# Designing an antibody Fv against the KH-like domain of Der

The binder covers a patch of strands on the KH-like domain of the GTPase Der from Flavobacterium johnsoniae, along with an adjoining loop and the domain's polar N-terminal segment.

Target sequence: QRISTSKFNEYMLKVIEAYPPPAMKGKYVKIKYCMQLPTQTPQFVFFANLPQYVKEPYKRYLENKIRDNWDFAGVPIDIYIREK

Starting design: VH: QVQLVESGGGVVRPGRSLRLSCAASGFTFSKYDMNWVRQAPGKGLEWVAYISNDGSKKYYRDSVKGRFTISRDDSKNTLYLQMNSLRTEDTAVYYCARAFESLKDDYYFKNTLPVWGLGTTVTVSS VL: DIVMTQSPLSLSVTPGEPASISCRSSQSLQNEHGVNFLDWYLQKPGHSPQLLIYLGWLRASGVPDRFSGSGSGTEYTLKISRVEAEDVGVYYCMQSSKYPPTFGQGTKLEIK

Co-folded model of the target and the binder:
């Protein structure tokens, strides 16, 4: 049920490279690492240089891409953005 | 419900042996790395040994290397700790502890212990 | 071995008040991606240890949100925003970065 960190990065980092987080006031937001947490419900962490600038529309993009590649139909997904 | 129950503790003289067992239930035992952690009377926690889910990797604290052997029998959902050449400093409550589900090439959660057993007491005295 | 040093070693707290426990490591527990390999455990009197916080800040299942973890590198803090009677026990930090995993000495929390 849980996606390995290596497999999750392999897919998601390409997803992020294809459509990076929007820049905010000339500051580039970068996400270079991510993982699924070992929780009963699906929870994911993405590590960003400027986590405060990763807004809800981009989190929905990430969720949609997760759902495109892995079957979580009918299950809520939580996404957390952490510094670094 | 997830449960870990240790047994096999007792009072022995130095130089003798004991085998601890940890009976697991409520989860698929073969998916999980397992650990032993001990606590001497009135003291803190001390990691003792680790075994991977497939049994291919085993690690020990230096003070027990060569004397203790961790093993598992997935057909019986049981973790073991064979303790040979026991010393007075091995006196402790011994807990078995389960890691998060093991995934290939994923080390982030390998050493975190979300599930602990009830403990079994080992006393080594003259 | 990585040495984990907790402070204070004991504290007495009035119910409803905050508490803070520090943990310092002899070397960085942070990897190149910013992940901090530091866990917190609580051992209530007469009970087995239970996981509270892992990877520095993640709450384990069933742990109330009044518990929070922070820090990076060699310094980490566990905070309890409002201490309750069931929070009494001994708190341990543990590094999960390198073998052997090592625990701090413990911090005993008591109610005034």
């Amino acid at each position: 049920q849980r996606i390995s960190t290596s497999k999750f990065n392999e897919y998601m980092l390409k997803v992020i490279e294809a459509y990076p987080p929007p820049a905010m006031k000339g500051k580039y937001v970068k996400i270079k690492y991510c993982m699924q947490l070992p929780t009963q419900t699906p929870q994911f962490v993405f590590f960003a240089n400027l986590p405060q600038y990763v807004k809800e529309p981009y989190k929905r993009y990430l969720e949609n891409k997760i759902r495109d590649n892995w079957d979580f139909a009918g299950v809520p997904i939580d996404i957390y953005i952490r510094e670094k | 419900q997830v449960q870990l129950v240790e047994s096999g503790g007792g009072v022995v003289r130095p130089g003798r042996s004991l085998r601890l067992s940890c009976a697991a239930s409520g989860f698929t035992f073969s998916k999980y790395d397992m650990n032993w952690v001990r606590q001497a009377p009135g003291k803190g926690l001390e990691w003792v040994a680790y075994i991977s889910n497939d049994g291919s990797k085993k690690y020990y604290r230096d003070s027990v290397k060569g004397r203790f052997t961790i093993s598992r029998d997935d057909s019986k959902n049981t973790l073991y700790l064979q303790m040979n050449s026991l010393r007075t400093e091995d006196t402790a409550v011994y807990y078995c502890a389960r890691a998060f589900e093991s995934l290939k090439d994923d080390y982030y959660f390998k050493n975190t212990l979300p599930v602990w057993g009830l403990g079994t007491t080992v006393t080594v005295s003259s | 071995d990585i040495v984990m040093t907790q402070s204070p070693l004991s504290l007495s707290v009035t119910p409803g008040e905050p508490a803070s426990i520090s943990c310092r490591s002899s070397q960085s527990l942070q990897n190149e991606h910013g992940v901090n390999f530091l866990d917190w455990y609580l051992q209530k009197p007469g009970h087995s240890p239970q996981l509270l916080i892992y990877l520095g800040w993640l709450r384990a299942s069933g742990v109330p949100d009044r518990f929070s973890g922070s820090g990076s590198g060699t310094e980490y803090t566990l905070k309890i925003s409002r201490v309750e009677a069931e929070d009494v026990g001994v708190y341990y930090c543990m590094q999960s970065s390198k073998y052997p995993p090592t625990f701090g000495q413990g911090t005993k929390l008591e109610i005034k």

Binder residues are marked VH (heavy chain) or VL (light chain), and unmarked residues belong to the target. Numbering runs sequentially along each chain and follows no antibody scheme.

At the start, the binder's CDR-H3 loop reaches from Arg2 and Thr5 across Tyr33 and Met35 to Leu37 and Pro38. VL shares part of this surface and also covers Val45, Phe47, Tyr80 and Arg82. All structures and binding effects here come from computation, with no laboratory measurement.

## Trial 1

What happens when CDR-H3 takes two swaps, VH Phe100 to Met and VH Phe109 to Gln?

Prediction: The pair is predicted to be severely damaging. Both rings originally lie against Pro38, with VH Phe109 also touching Leu37, and the variant cannot be placed reliably. Losing hydrophobic cover is a plausible cause, though neither swap can be blamed individually.

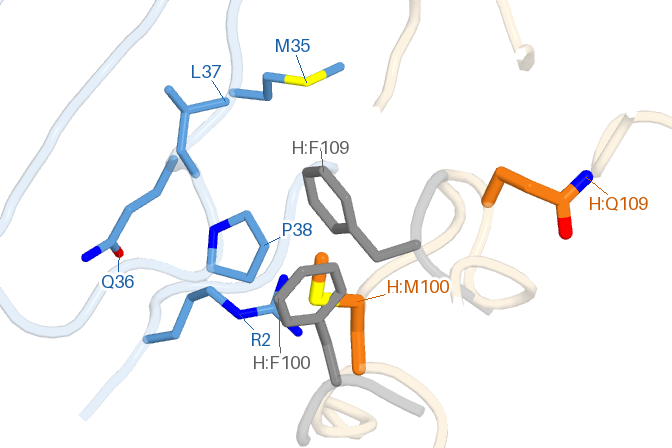
VH Phe100 to Met and VH Phe109 to Gln are overlaid on the earlier pose near Leu37 and Pro38, with old side chains gray, new ones orange and target residues blue. Each close-up shows one of several predicted models, with close polar atoms joined by dashes; a bond that most other predictions lack is treated as absent in the text.

## Trial 2

How does VL His33 to Val, in CDR-L1, fare?

Prediction: This swap is predicted to be damaging. Either side chain rests against Tyr33, but a flat histidine ring may suit that aromatic partner better than branched valine does.

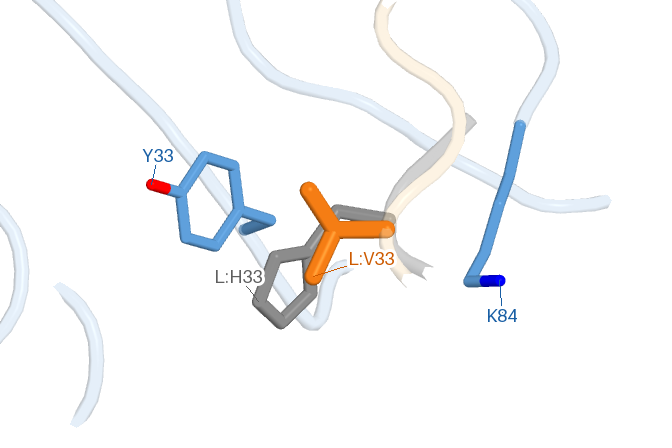
VL His33 to Val, beside Tyr33 and Lys84.

## Trial 3

What follows from lengthening a CDR-H3 acid, VH Asp106 to Glu?

Prediction: The change is predicted to be tolerated, and the starting design remains the running best. A salt bridge to Arg2 gives way to hydrogen bonds with the backbone and side chain of Thr5, apparently an even trade.

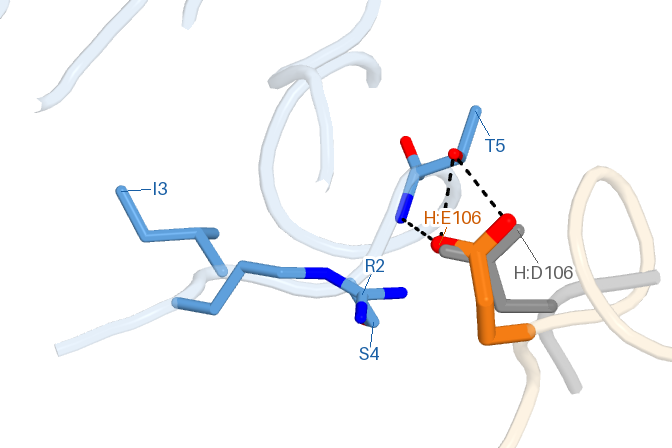
VH Asp106 to Glu, near Arg2 and Thr5.

## Trial 4

What if the same position turns nonpolar, VH Asp106 to Leu?

Prediction: Leucine is predicted to be highly damaging, and no dependable binding geometry emerges. It can form neither aspartate's salt bridge to Arg2 nor glutamate's hydrogen bonds to Thr5, which suggests that this spot needs a polar partner.

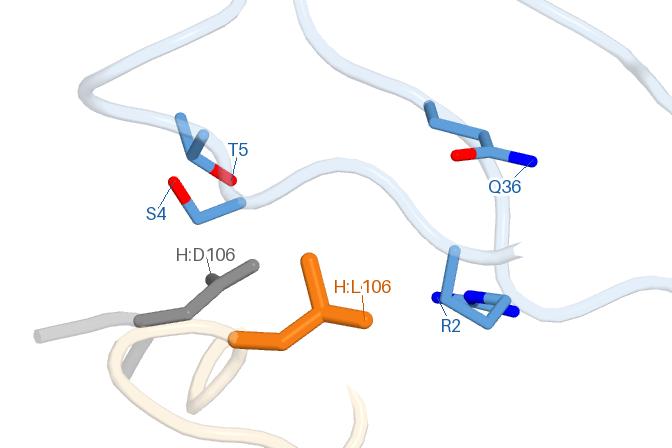
VH Asp106 to Leu, near Arg2, Ser4 and Thr5.

## Trial 5

What does VH Phe109 to Val do in CDR-H3?

Prediction: Valine is predicted to be tolerated, but is not carried forward. It keeps the contact with Pro38 and gives up Leu37, while VL Trp57 loses Val45. A new hydrogen bond from VH Asp105 to the Thr5 backbone may compensate.

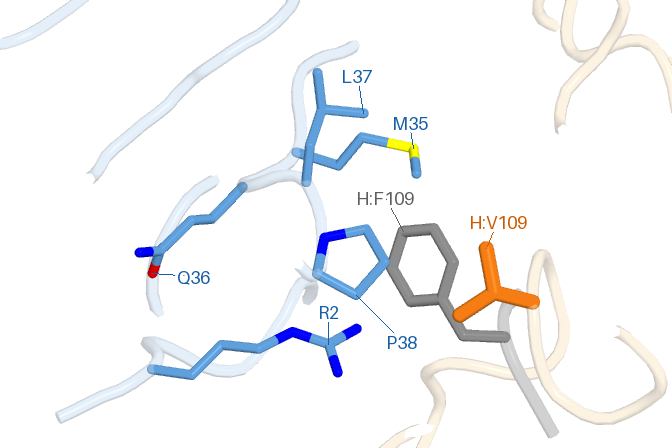
VH Phe109 to Val, beside Leu37 and Pro38.

## Trial 6

How does VH Phe109 to Leu combine with VL Leu58 to Asp, in CDR-L2?

Prediction: Together they are predicted to be severely damaging. Both original residues touch Leu37, and the variant's placement is uncertain. Putting a charge beside that hydrophobic side chain may be costly, but the two effects cannot be separated.

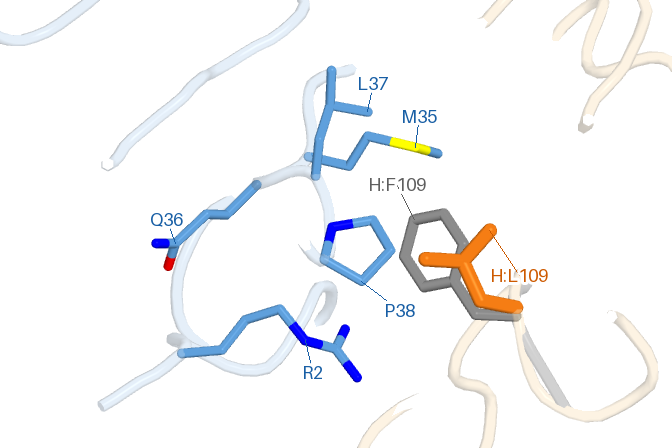
VH Phe109 to Leu, overlaid on the earlier pose near Leu37 and Pro38.

## Trial 7

What comes of removing a CDR-L1 side chain, VL His33 to Gly?

Prediction: The removal is predicted to be very damaging, leaving the complex poorly defined. Glycine has no side chain to lay against Tyr33 and may loosen the loop, which could explain why it fares worse than valine.

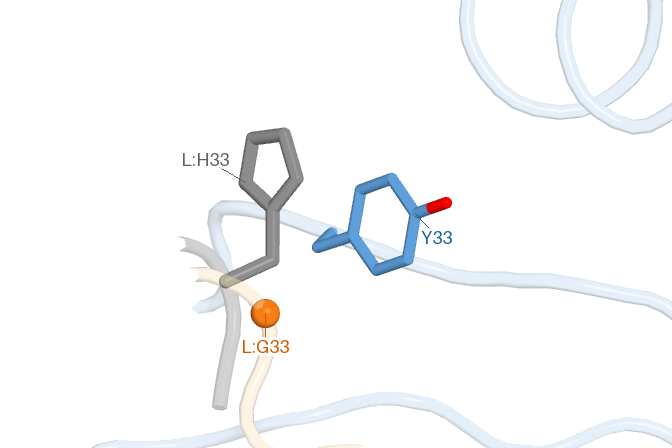
VL His33 to Gly, beside Tyr33.

## Trial 8

How does a flexible side chain behave in CDR-H3, with VH Phe109 to Met?

Prediction: Methionine is predicted to be damaging. It retains Pro38 but loses Leu37, and VL Trp57 parts from Val45. The tolerated valine shares these losses, so they alone do not explain the result. Methionine, however, brings no compensating hydrogen bond elsewhere.

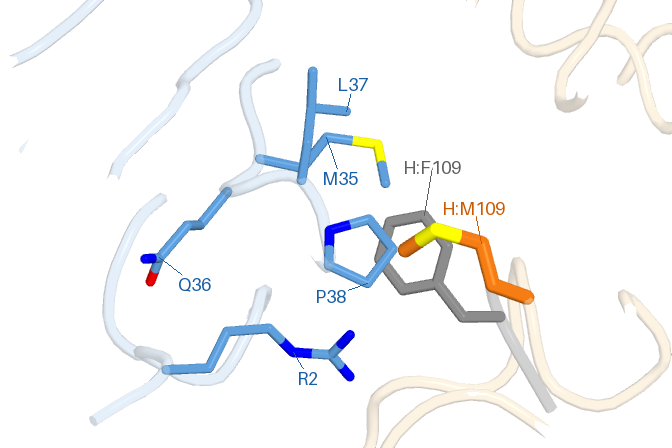
VH Phe109 to Met, beside Leu37 and Pro38.

## Trial 9

What happens when VH Asp106 to Glu joins VH Tyr108 to Asp in CDR-H3?

Prediction: The combination is predicted to be advantageous and becomes the running best. VH Glu106 keeps the Arg2 salt bridge and adds hydrogen bonds to Thr5. Like the tyrosine, VH Asp108 touches Met35 and hydrogen-bonds to Tyr33, but it turns packing against Thr5 into a hydrogen bond. Since glutamate alone makes little difference, the aspartate probably matters, by itself or in partnership.

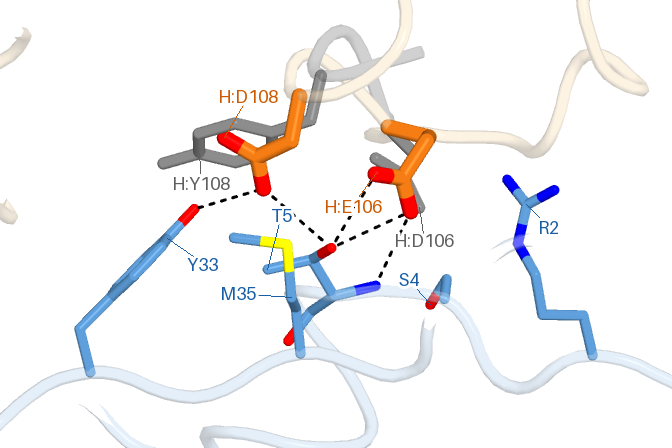
VH Asp106 to Glu and VH Tyr108 to Asp, among Arg2, Thr5, Tyr33 and Met35.

## Trial 10

What is the effect of another CDR-H3 acid, VH Asn111 to Asp?

Prediction: It is predicted to be tolerated, leaving the running best unchanged. Neither residue makes lasting contact with the target. VH Asp108 loses its hydrogen bond to Thr5, seemingly at little cost.

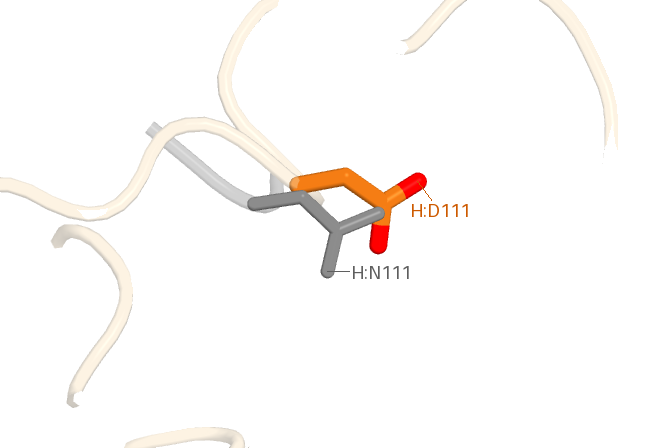
VH Asn111 to Asp, with no target residue close enough to draw.

## Trial 11

How does the same loop respond to VH Leu103 to Asp?

Prediction: Aspartate here is predicted to be damaging. Leucine lies against Arg2 and Ser4, whereas its replacement only grazes Ser4 and Thr5. VH Glu106 loses its Arg2 salt bridge, and both it and VH Asp108 lose bonds to the Thr5 side chain. Leucine's packing may hold this polar network in place.

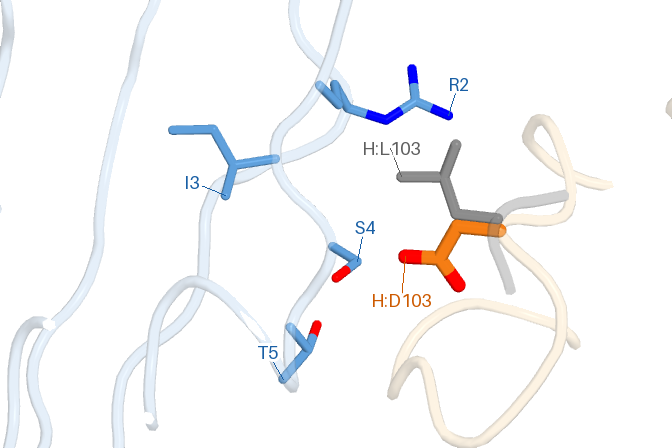
VH Leu103 to Asp, near Arg2, Ser4 and Thr5.

## Trial 12

What does trimming VL Val35 to Ala do in CDR-L1?

Prediction: The trim is predicted to be severely damaging. In the running best, valine nestles among Tyr33, Met35 and Phe47, while alanine scarcely reaches the latter two. It probably leaves a hydrophobic hollow underfilled.

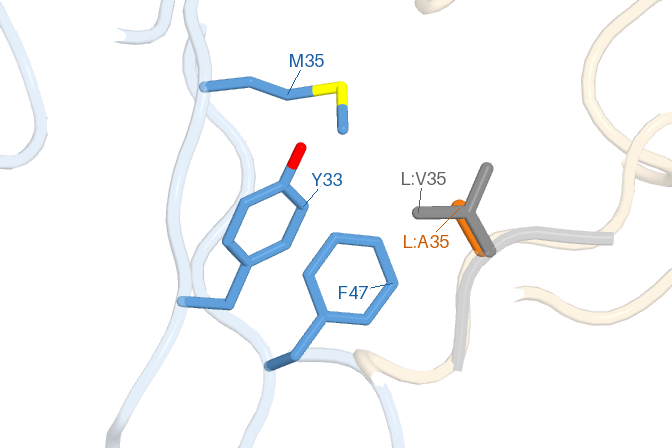
VL Val35 to Ala, among Tyr33, Met35 and Phe47.

## Trial 13

What follows from VH Asp105 to Gly, in CDR-H3?

Prediction: Glycine is predicted to be advantageous and joins the running best. A glancing contact with Ser6 becomes a hydrogen bond between backbones. VH Lys104 gains a backbone hydrogen bond to Ser4 and VH Tyr107 settles against Thr5 and Ser6, although VH Asp108 loses its Thr5 bond. In this setting, glycine's flexibility may let the loop lie closer.

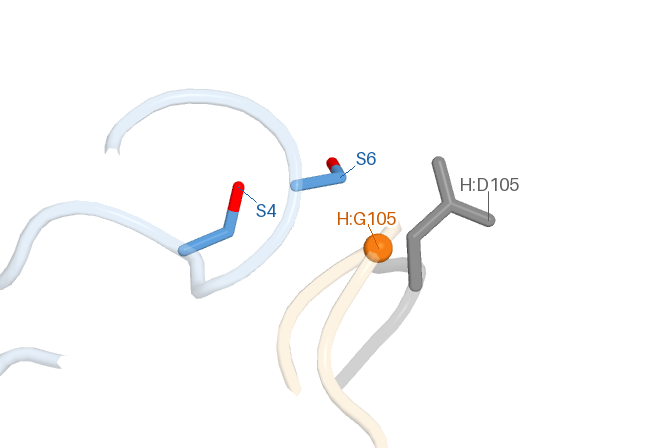
VH Asp105 to Gly, beside Ser4 and Ser6.

## Trial 14

What happens on restoring the original ring, VH Asp108 to Tyr?

Prediction: The reversal is predicted to be strongly damaging. Tyrosine keeps the Tyr33 hydrogen bond and the packing against Tyr33 and Met35, and also reaches Thr5. Yet VH Tyr107 loses Thr5 and Ser6, and VL Val35 loses Tyr33. This swap isolates the value of aspartate, whose small size may leave its neighbors room to pack.

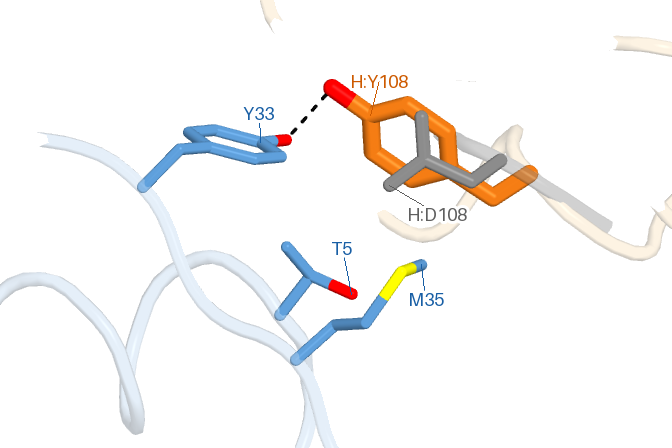
VH Asp108 to Tyr, among Thr5, Tyr33 and Met35.

## Trial 15

How does neutralizing a CDR-L1 charge, VL Glu32 to Gln, turn out?

Prediction: The swap is predicted to be tolerated and is not kept. Either residue merely brushes Lys84, so the charge appears to contribute little.

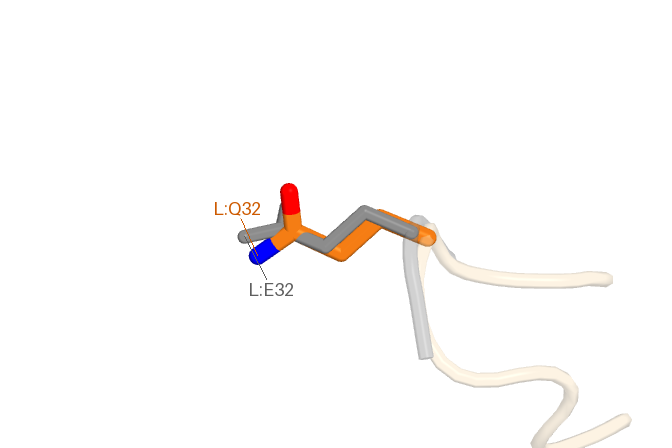
VL Glu32 to Gln, with no target residue near enough to show.

## Trial 16

What does shortening VL Leu58 to Val do in CDR-L2?

Prediction: Valine is predicted to be advantageous, giving a new running best. Both side chains meet Leu37, and VH Tyr107 loses its contact with Ser6. The contacts do not explain the gain.

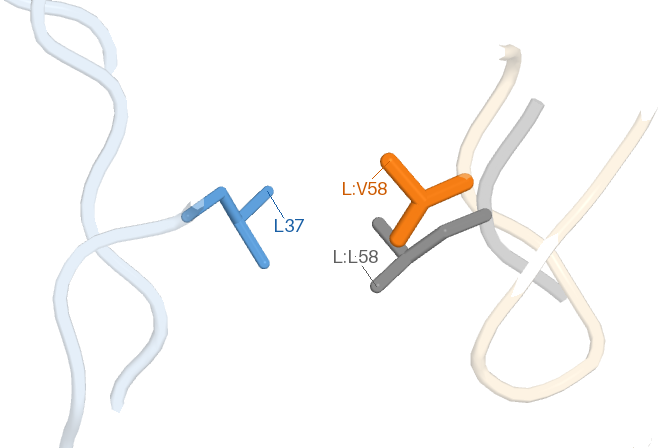
VL Leu58 to Val, beside Leu37.

## Trial 17

What if CDR-H3 now regains its original acid, VH Gly105 to Asp?

Prediction: This return is predicted to be tolerated, and the running best keeps glycine. The backbone hydrogen bond with Ser6 fades to a faint touch, so that bond seems dispensable, and glycine's earlier benefit may depend on the surrounding sequence.

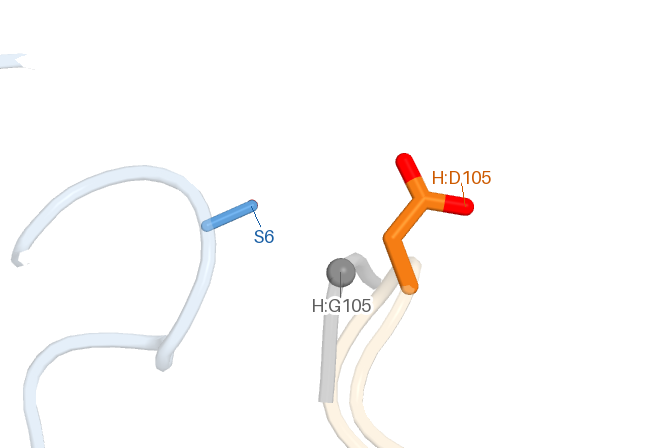
VH Gly105 to Asp, beside Ser6.

## What the target wants

The overall best comes from trial 16 and carries VH Asp105 to Gly, VH Asp106 to Glu, VH Tyr108 to Asp and VL Leu58 to Val. Together these swaps are predicted to be highly advantageous over the start, and the interface is modelled with confidence.

Final design: VH: QVQLVESGGGVVRPGRSLRLSCAASGFTFSKYDMNWVRQAPGKGLEWVAYISNDGSKKYYRDSVKGRFTISRDDSKNTLYLQMNSLRTEDTAVYYCARAFESLKGEYDFKNTLPVWGLGTTVTVSS VL: DIVMTQSPLSLSVTPGEPASISCRSSQSLQNEHGVNFLDWYLQKPGHSPQLLIYLGWVRASGVPDRFSGSGSGTEYTLKISRVEAEDVGVYYCMQSSKYPPTFGQGTKLEIK

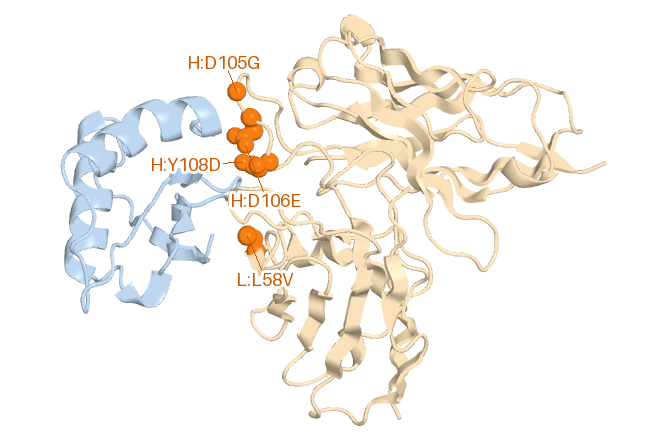
The whole final complex, with the target pale blue, the binder pale orange and the side chains that differ from the start as orange spheres.

Along the target's N-terminal segment, the predictions favor a close-fitting CDR-H3 that mixes packing with polar bonds. Hydrophobic VH Leu103 lies against Arg2 and Ser4, while acidic VH Glu106 links Arg2 and Thr5. Compact VH Asp108 hydrogen-bonds to nearby Tyr33, and the benefit of VH Gly105 is less certain.

Over the strands and adjoining loop, they favor rings and snug nonpolar side chains: VL His33 on Tyr33, VL Val35 against Tyr33 and Phe47, VL Val58 on Leu37, and VH Phe109 on Pro38, where valine also serves in the starting design. VH Phe100 and VL Tyr54 help cover Pro38, and VL Trp57 spans Val45, Tyr80 and Arg82, though none of these three is tested alone.

The predictions weigh against shrinking VL His33 or VL Val35, and against aspartate at VH 103, leucine at VH 106, tyrosine at VH 108 or methionine at VH 109. They also disfavor the paired swaps that bring polar side chains to the surface around Leu37 and Pro38.